The site on this dihydrofolate reductase, from Nocardiaceae, mixes two kinds of chemistry. Prolines and other nonpolar residues, many on loops, lie among acidic and basic side chains, so a binder must cover greasy surface while accommodating the charges around it. Every structure and binding effect described here is computed, not measured.

Target sequence: MSAPREVGLIWAQSSNLKIGEAGRIPWEVPEDMARFKAVTMNHPVIMGRKTWESLPERFRPLPGRRNIVVTRNRSLEAPGAETCGGVDEALALVGDETVWIIGGGEIYRSAMPFATTLHVTEIDVEVPGDTDAPTVEGDWIKKTGDWLTSRVDGRQFRYVEYGKPTQTV

The starting design is a helical minibinder of 64 residues: SKKVDELDKMRVWMMAERRARRAGLSDSQVERLQEKMMKYLEDNPYVEYEEVVEKVKEEIKKMQ

Modelled complex:
Amino acid sequence: MSAPREVGLIWAQSSNLKIGEAGRIPWEVPEDMARFKAVTMNHPVIMGRKTWESLPERFRPLPGRRNIVVTRNRSLEAPGAETCGGVDEALALVGDETVWIIGGGEIYRSAMPFATTLHVTEIDVEVPGDTDAPTVEGDWIKKTGDWLTSRVDGRQFRYVEYGKPTQTV
Amino acid sequence: SKKVDELDKMRVWMMAERRARRAGLSDSQVERLQEKMMKYLEDNPYVEYEEVVEKVKEEIKKMQ
């Protein structure tokens, strides 16, 4: 309660800066799938309507996590999730808890002004796609991991974490 | 080895669809593959992801 909460964004991107949403991941990196689970489990997750709808109906909501869906459609039925009209409202619903924004592109862009940490997986593949990764601008402390090789198909990937400079008095 | 949970099942469900559509399977074949894979995971709760991928490839071949 005494520390500022974290507002995290988590995504994976191709070498040509395309993002994968839950239902439209053009690569298979099981290590990143396991990392997503480890990072987000037991924390609220915020997503847009399109990301919610990309989850297969039988697997909604994502288990072990409070699911919050941002939509302008006040009539949207999202069983097992809370709905709200914007990222600012979603953050208010969360209160002081660490929270993870999980997509899609529009929601990442709306959440970026609030973000305190970014967890980015870089996948060494060029893909066709229409959804660009959010632009990372501003004063971030960047920690870039070593290139790793996925055990499934040899895909090269790495973890890049961004944090804000410490605000000490 | 971890027991397959619901998130793992969702990932397999989506991976199966992606691979099946890439292989040109129809919507009904995709659905049939997805259900086969859910049974497979239920029957093999400690299976590794790599083995699941090979099973999906095998089942797609049978449907082509």

Each mutant edits the binder and is compared with the baseline, the best design up to that point.

## Mutant 1: positions 19 and 38

Changing arginine 19 to glutamine and methionine 38 to phenylalanine gives a poorer predicted binder. In the baseline, binder Arg19 forms a salt bridge with target Glu28, while Met38 only grazes the target's Arg58 and Phe59. Glutamine cannot supply that charge, but the mutant has no reliable pose, and neither edit can be blamed alone.

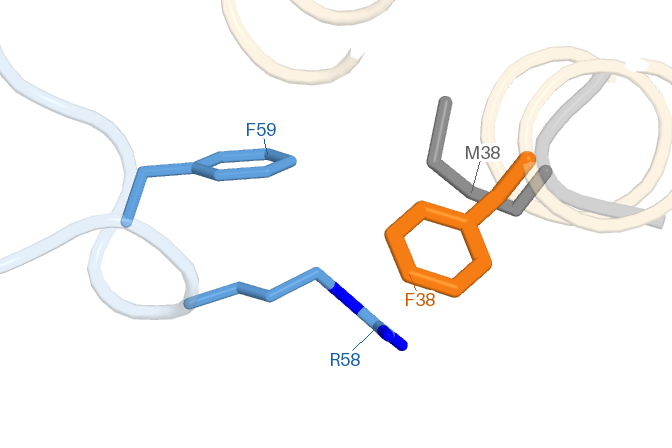
Methionine 38 to phenylalanine near target Arg58 and Phe59, with the old side chain in gray, the new one in orange and target residues in blue. These views use one predicted model apiece and draw its polar contacts as dashes; some don't hold up in repeat predictions, and the text doesn't count them.

## Mutant 2: position 9

Lysine 9 to isoleucine ranks lower. Binder Lys9 rests against target Phe59, and the mutant cannot be placed with confidence. A long, flexible, charged side chain may suit this spot better than a short, branched one.

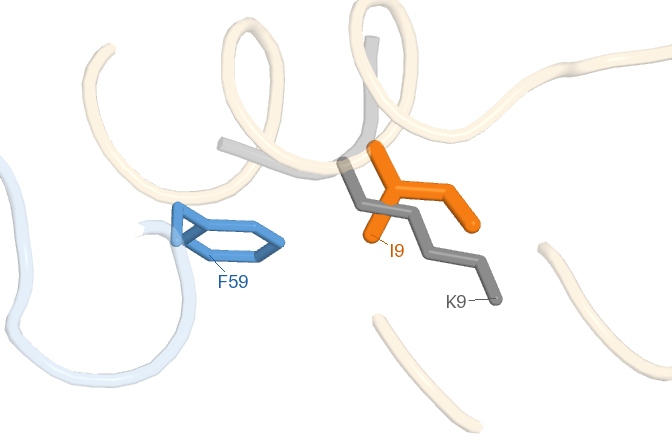
Lysine 9 to isoleucine, with target Phe59.

## Mutant 3: positions 18 and 50

With arginine 18 to tyrosine and glutamate 50 to arginine, the modelled interaction gets weaker. Binder Arg18 hydrogen-bonds to the backbone of target Ile25 and pairs with Glu28, whereas tyrosine merely lies against the target's Pro26. At binder position 50, a salt bridge to target Arg151 gives way to a glancing contact between like charges. Either loss could matter.

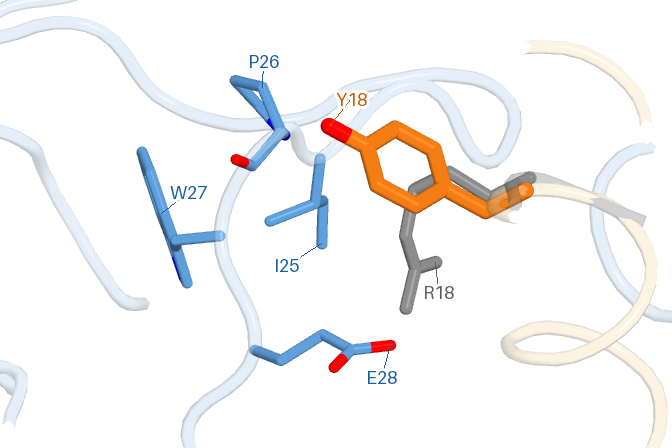
Arginine 18 to tyrosine, with target Ile25, Pro26, Trp27 and Glu28.

## Mutant 4: position 10

Methionine 10 to tryptophan is predicted to destabilize the complex severely. Binder Met10, on the first helix, nestles among the target's Leu55, Pro56, Phe59 and Leu62. No trustworthy pose emerges for the mutant, but this nonpolar patch probably accommodates a slim, flexible chain more easily than a rigid double ring.

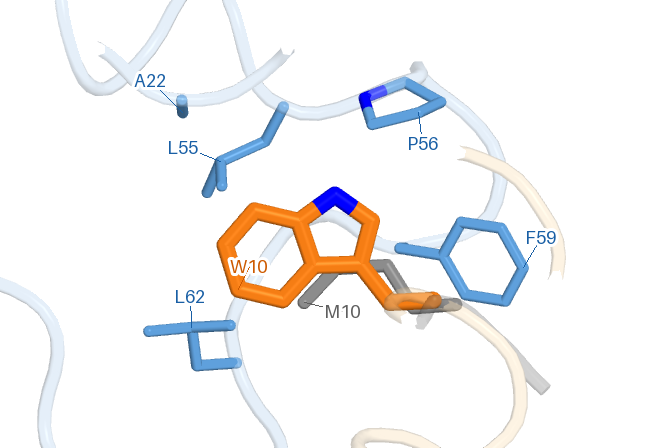
Methionine 10 to tryptophan, with target Leu55, Pro56, Phe59 and Leu62.

## Mutant 5: positions 5, 7, 10 and 18

Aspartate 5 to serine, leucine 7 to valine, methionine 10 to phenylalanine and arginine 18 to phenylalanine together rank far lower. In the baseline, binder Asp5 pairs with target Lys37, and Leu7 leans on the same lysine. The edits remove charges at binder positions 5 and 18 and again put a ring at 10. With the pose uncertain, their effects cannot be separated.

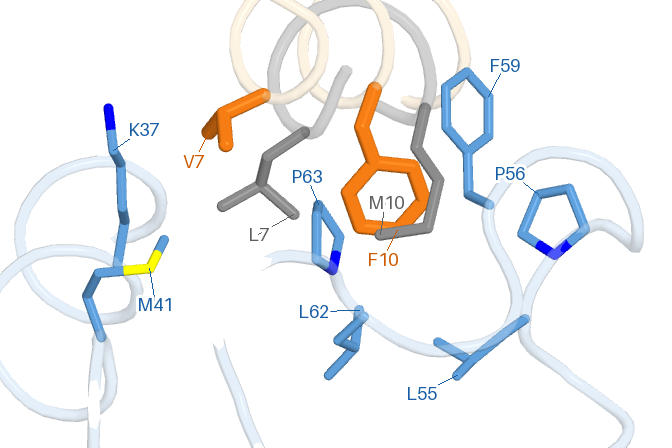
Methionine 10 to phenylalanine and leucine 7 to valine, with target residues including Lys37, Pro56, Phe59 and Leu62.

## Mutant 6: positions 49 and 50

Tyrosine 49 to valine and glutamate 50 to glutamine yield a better predicted binder. On the binder's third helix, valine keeps tyrosine's contact with target Pro30 and touches Arg151 instead of Val152. Glutamine trades the salt bridge with target Arg151 for a hydrogen bond to its backbone. Both edits enter the baseline, their separate contributions unknown.

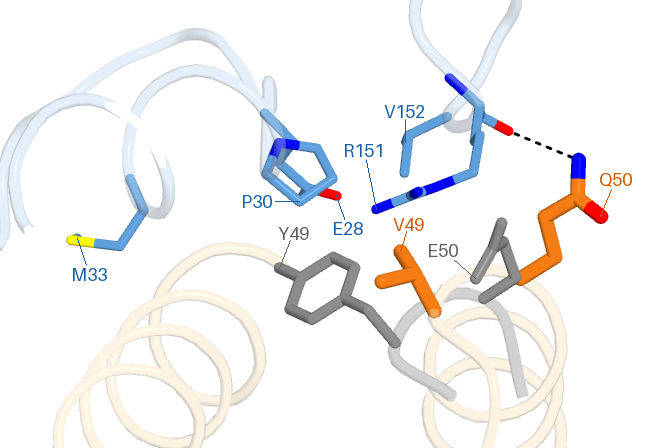
Tyrosine 49 to valine and glutamate 50 to glutamine, with target Pro30, Arg151 and Val152.

## Mutant 7: position 11

Arginine 11 to tyrosine is predicted to stabilize the complex. Both side chains contact the target's Pro30 and Met33, a nonpolar surface that plausibly prefers a flat ring to a charge. Nearby, binder Leu7 gains contact with target Arg65, and binder Asp8 pairs with target Lys37. The edit is carried forward.

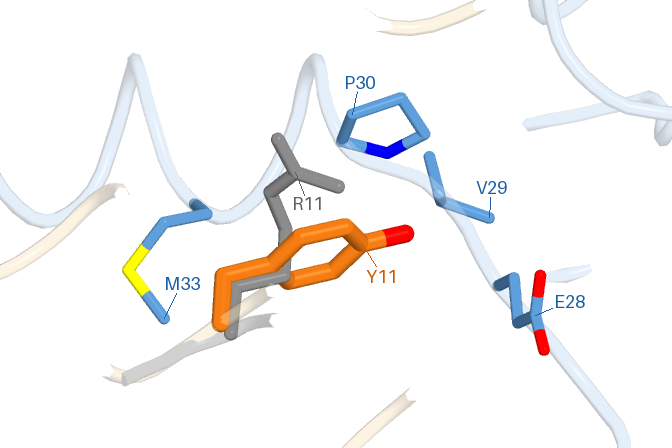
Arginine 11 to tyrosine, with target Glu28, Val29, Pro30 and Met33.

## Mutant 8: positions 7, 14, 19 and 49

The mutant combining leucine 7 to valine, methionine 14 to leucine, arginine 19 to isoleucine and valine 49 to asparagine is far inferior by the score. Binder position 19 loses its salt bridges to target Glu28 and Asp153. The edits at 7, 14 and 49 also shed contacts, including the target's Arg65, Ala22 and Val152, respectively. A new hydrogen bond from binder Tyr11 to target Glu28 evidently does not compensate.

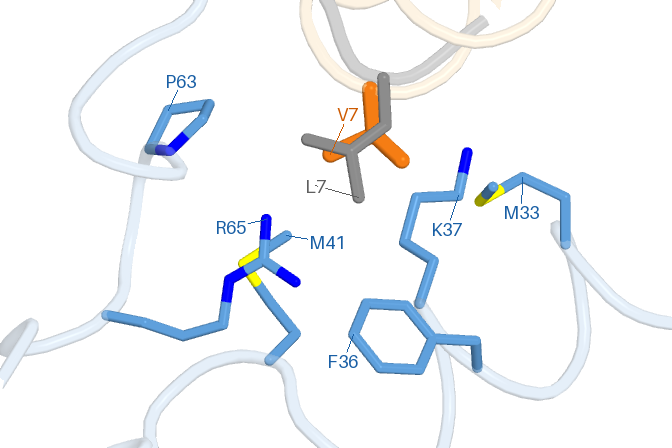
Leucine 7 to valine, with target Met33, Phe36, Lys37, Pro63 and Arg65.

## Mutant 9: position 9

Lysine 9 to arginine leaves the ranking essentially unchanged. Arginine retains the contact with target Phe59, though its charge sits near the like charge of target Arg58. Either long, basic side chain seems acceptable, and the baseline keeps lysine.

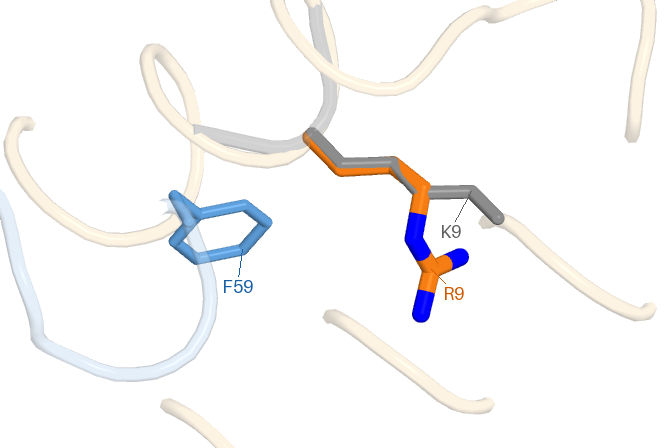
Lysine 9 to arginine, with target Phe59.

## Mutant 10: positions 6, 7, 11 and 35

The modelled interaction gets much weaker with glutamate 6 to aspartate, leucine 7 to serine, tyrosine 11 to arginine and glutamate 35 to methionine. Binder Asp6 falls short of target Pro63, and of leucine's partners Ser7 keeps only target Lys37. Binder Met35 cannot maintain the salt bridge to target Arg58. Restoring arginine at 11 also undoes an earlier gain, so several causes are plausible.

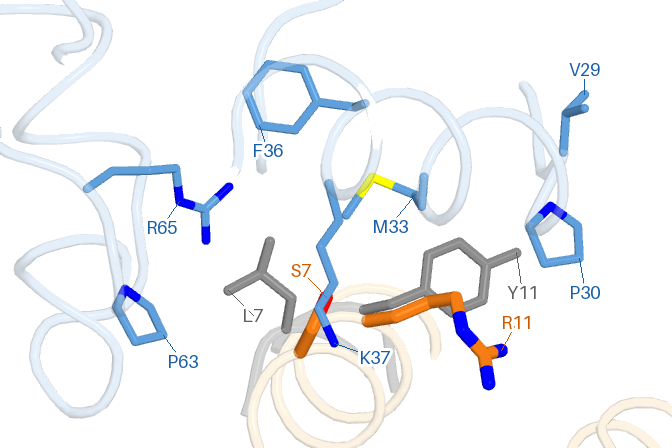
Leucine 7 to serine and tyrosine 11 to arginine, with target residues including Pro30, Met33, Lys37 and Arg65.

## Mutant 11: positions 8, 9, 35 and 38

Aspartate 8 to glutamine, lysine 9 to methionine, glutamate 35 to aspartate and methionine 38 to phenylalanine make a much poorer predicted binder. Binder Met9 still touches target Phe59, and the new ring at 38 settles against target Arg58 and Phe59. However, binder positions 8 and 35 lose their salt bridges to target Lys37 and Arg58, the latter despite keeping its charge. Binder Met10 also slips off target Leu55 and Leu62.

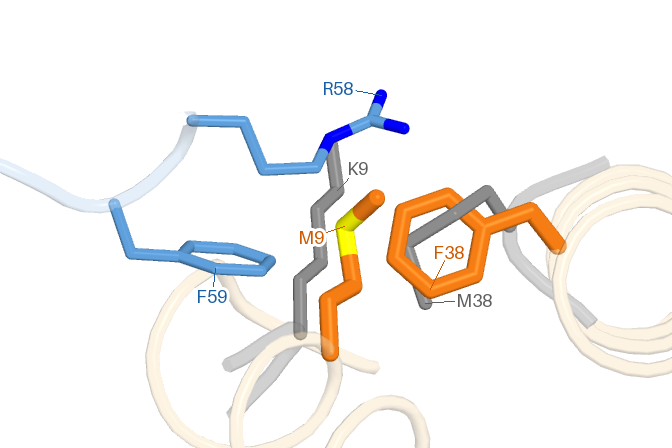
Methionine 38 to phenylalanine and lysine 9 to methionine, with target Arg58 and Phe59.

## Mutant 12: positions 7, 11, 13 and 50

Leucine 7 to glutamate, tyrosine 11 to phenylalanine, tryptophan 13 to phenylalanine and glutamine 50 to glutamate are together superior by the score. Binder Glu7 forms a salt bridge with target Arg65, and Glu50 restores the one with target Arg151. Binder Phe11 adds the target's Glu28 and Val29 to its contacts, while Phe13 keeps tryptophan's partners, target Pro56, Arg58 and Phe59. The gains apparently outweigh losses that include the pairing of binder Asp8 with target Lys37. All four edits join the baseline, with none individually credited.

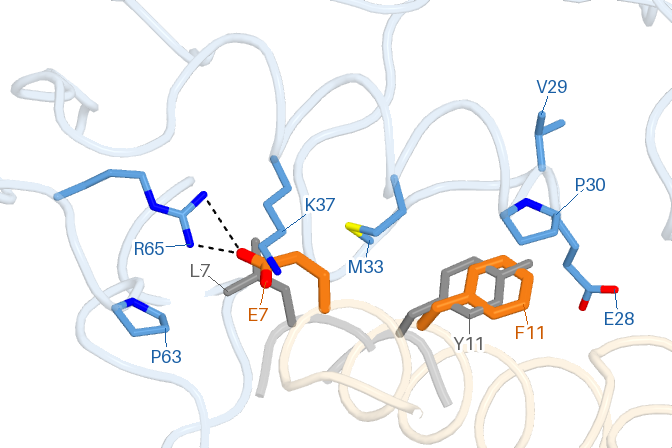
Leucine 7 to glutamate and tyrosine 11 to phenylalanine, with target residues including Pro30, Met33, Lys37 and Arg65.

## Mutant 13: positions 13, 18, 49 and 50

Phenylalanine 13 to leucine, arginine 18 to glutamine, valine 49 to glutamate and glutamate 50 to aspartate rank much lower. Binder Leu13 reaches only target Phe59. Binder Gln18 preserves the hydrogen bond to target Ile25 but not the salt bridge to Glu28. Binder Glu49 takes over the pairing with target Arg151 from the shortened residue 50. New salt bridges, here and elsewhere, seem unable to offset the losses.

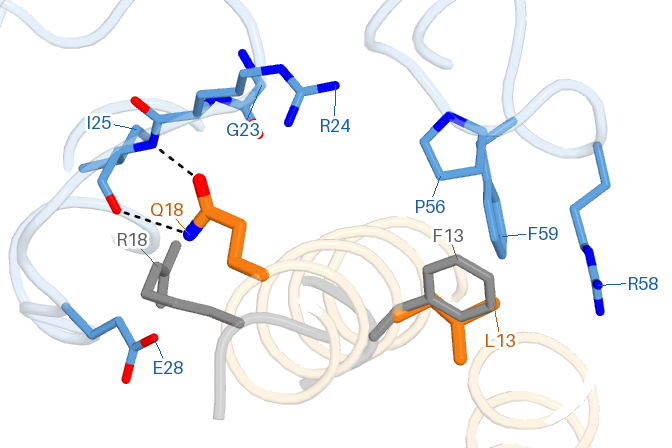
Arginine 18 to glutamine and phenylalanine 13 to leucine, with target residues including Ile25, Glu28, Pro56 and Phe59.

## Mutant 14: positions 11 and 13

Phenylalanine 11 to isoleucine with phenylalanine 13 to aspartate is predicted to destabilize the complex greatly. Binder Ile11 retains only target Met33. Binder Asp13 brings a charge against target Pro56 and Phe59 without pairing with Arg58. Losing both rings probably leaves these nonpolar surfaces poorly covered.

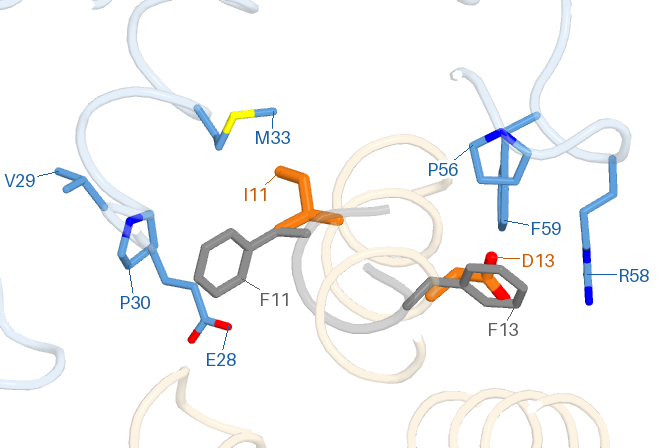
Phenylalanine 13 to aspartate and phenylalanine 11 to isoleucine, with target residues including Pro30, Met33, Pro56 and Phe59.

## Mutant 15: position 49

Valine 49 to tyrosine is inferior by the score. The ring keeps target Pro30 and trades Arg151 for Met33 and Val152, while binder Glu7 and Met10 lose touch with target Met33. Its bulk may shift the first helix, although other contacts are gained and the cause is not clear-cut.

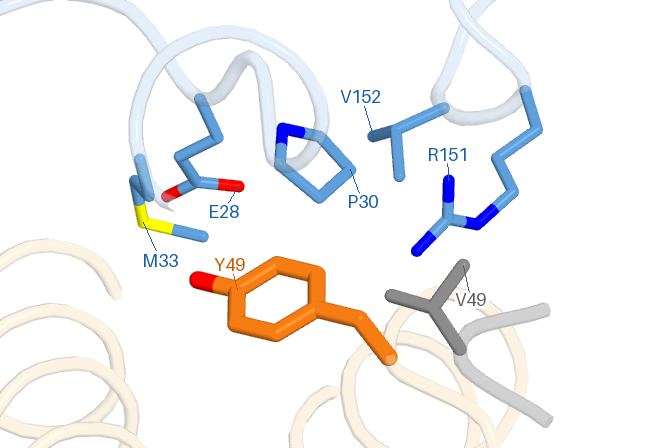
Valine 49 to tyrosine, with target Pro30, Met33, Arg151 and Val152.

## Mutant 16: positions 10, 19, 48 and 50

Methionine 10 to glutamate, arginine 19 to methionine, glutamate 48 to aspartate and glutamate 50 to glutamine produce a far poorer predicted binder. No dependable pose is found. The edits put a charge where binder Met10 meets nonpolar surface, remove the partner of target Glu28 and Asp153, and alter both acids paired with target Arg151. Any of these could contribute.

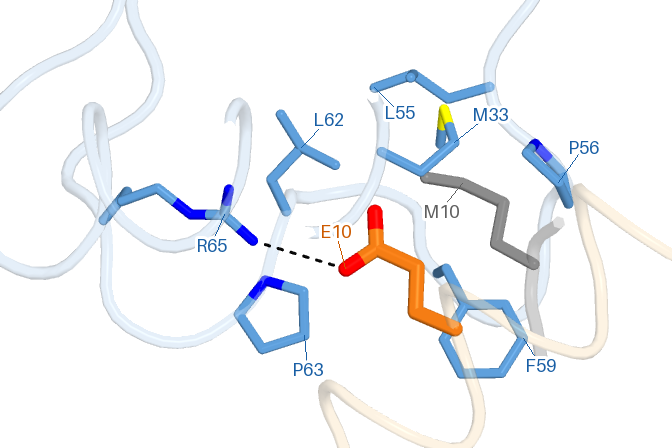
Methionine 10 to glutamate, with target residues including Met33, Pro56, Phe59 and Leu62.

## The final design and the target's preferences

The best design is mutant 12, which ranks far above the start and has a confidently predicted interface. It differs from the start by Glu7, Phe11, Phe13 and Val49.

Final sequence: SKKVDEEDKMFVFMMAERRARRAGLSDSQVERLQEKMMKYLEDNPYVEVEEVVEKVKEEIKKMQ

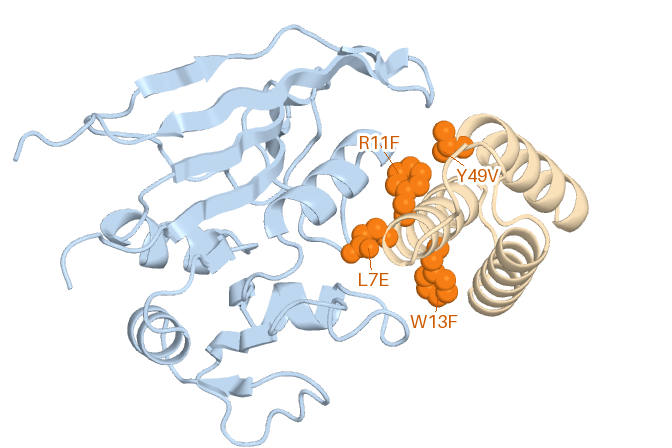
The whole final complex, with the target in pale blue, the binder in pale orange and side chains that differ from the start as orange spheres.

The predictions favor a nonpolar core on the binder's first helix: flexible methionine at 10 against target Pro56, Phe59 and Leu62, an aromatic ring at 11 over target Pro30 and Met33, and another at 13 along target Pro56, Arg58 and Phe59. On the third helix, they prefer valine to tyrosine at 49. Single edits support the choices at 10, 11 and 49, whereas the case for 13 rests on combined edits.

Around that core, the favored design offers long, complementary charges. Binder Arg18 and Arg19 meet target Glu28, with Arg19 also reaching Asp153. Binder Glu7 meets target Arg65, Glu35 meets target Arg58, and Glu48 and Glu50 meet target Arg151, though glutamine at 50 also appears in an improved mutant. Lysine or arginine serves at binder position 9.

The predictions argue against tryptophan at binder position 10, isoleucine at 9 and tyrosine at 49. More tentatively, since these edits came in groups, they discourage other rings or a charge at 10, losing the rings at 11 and 13, replacing the arginines at 18 and 19, and shortening interface glutamates to aspartate.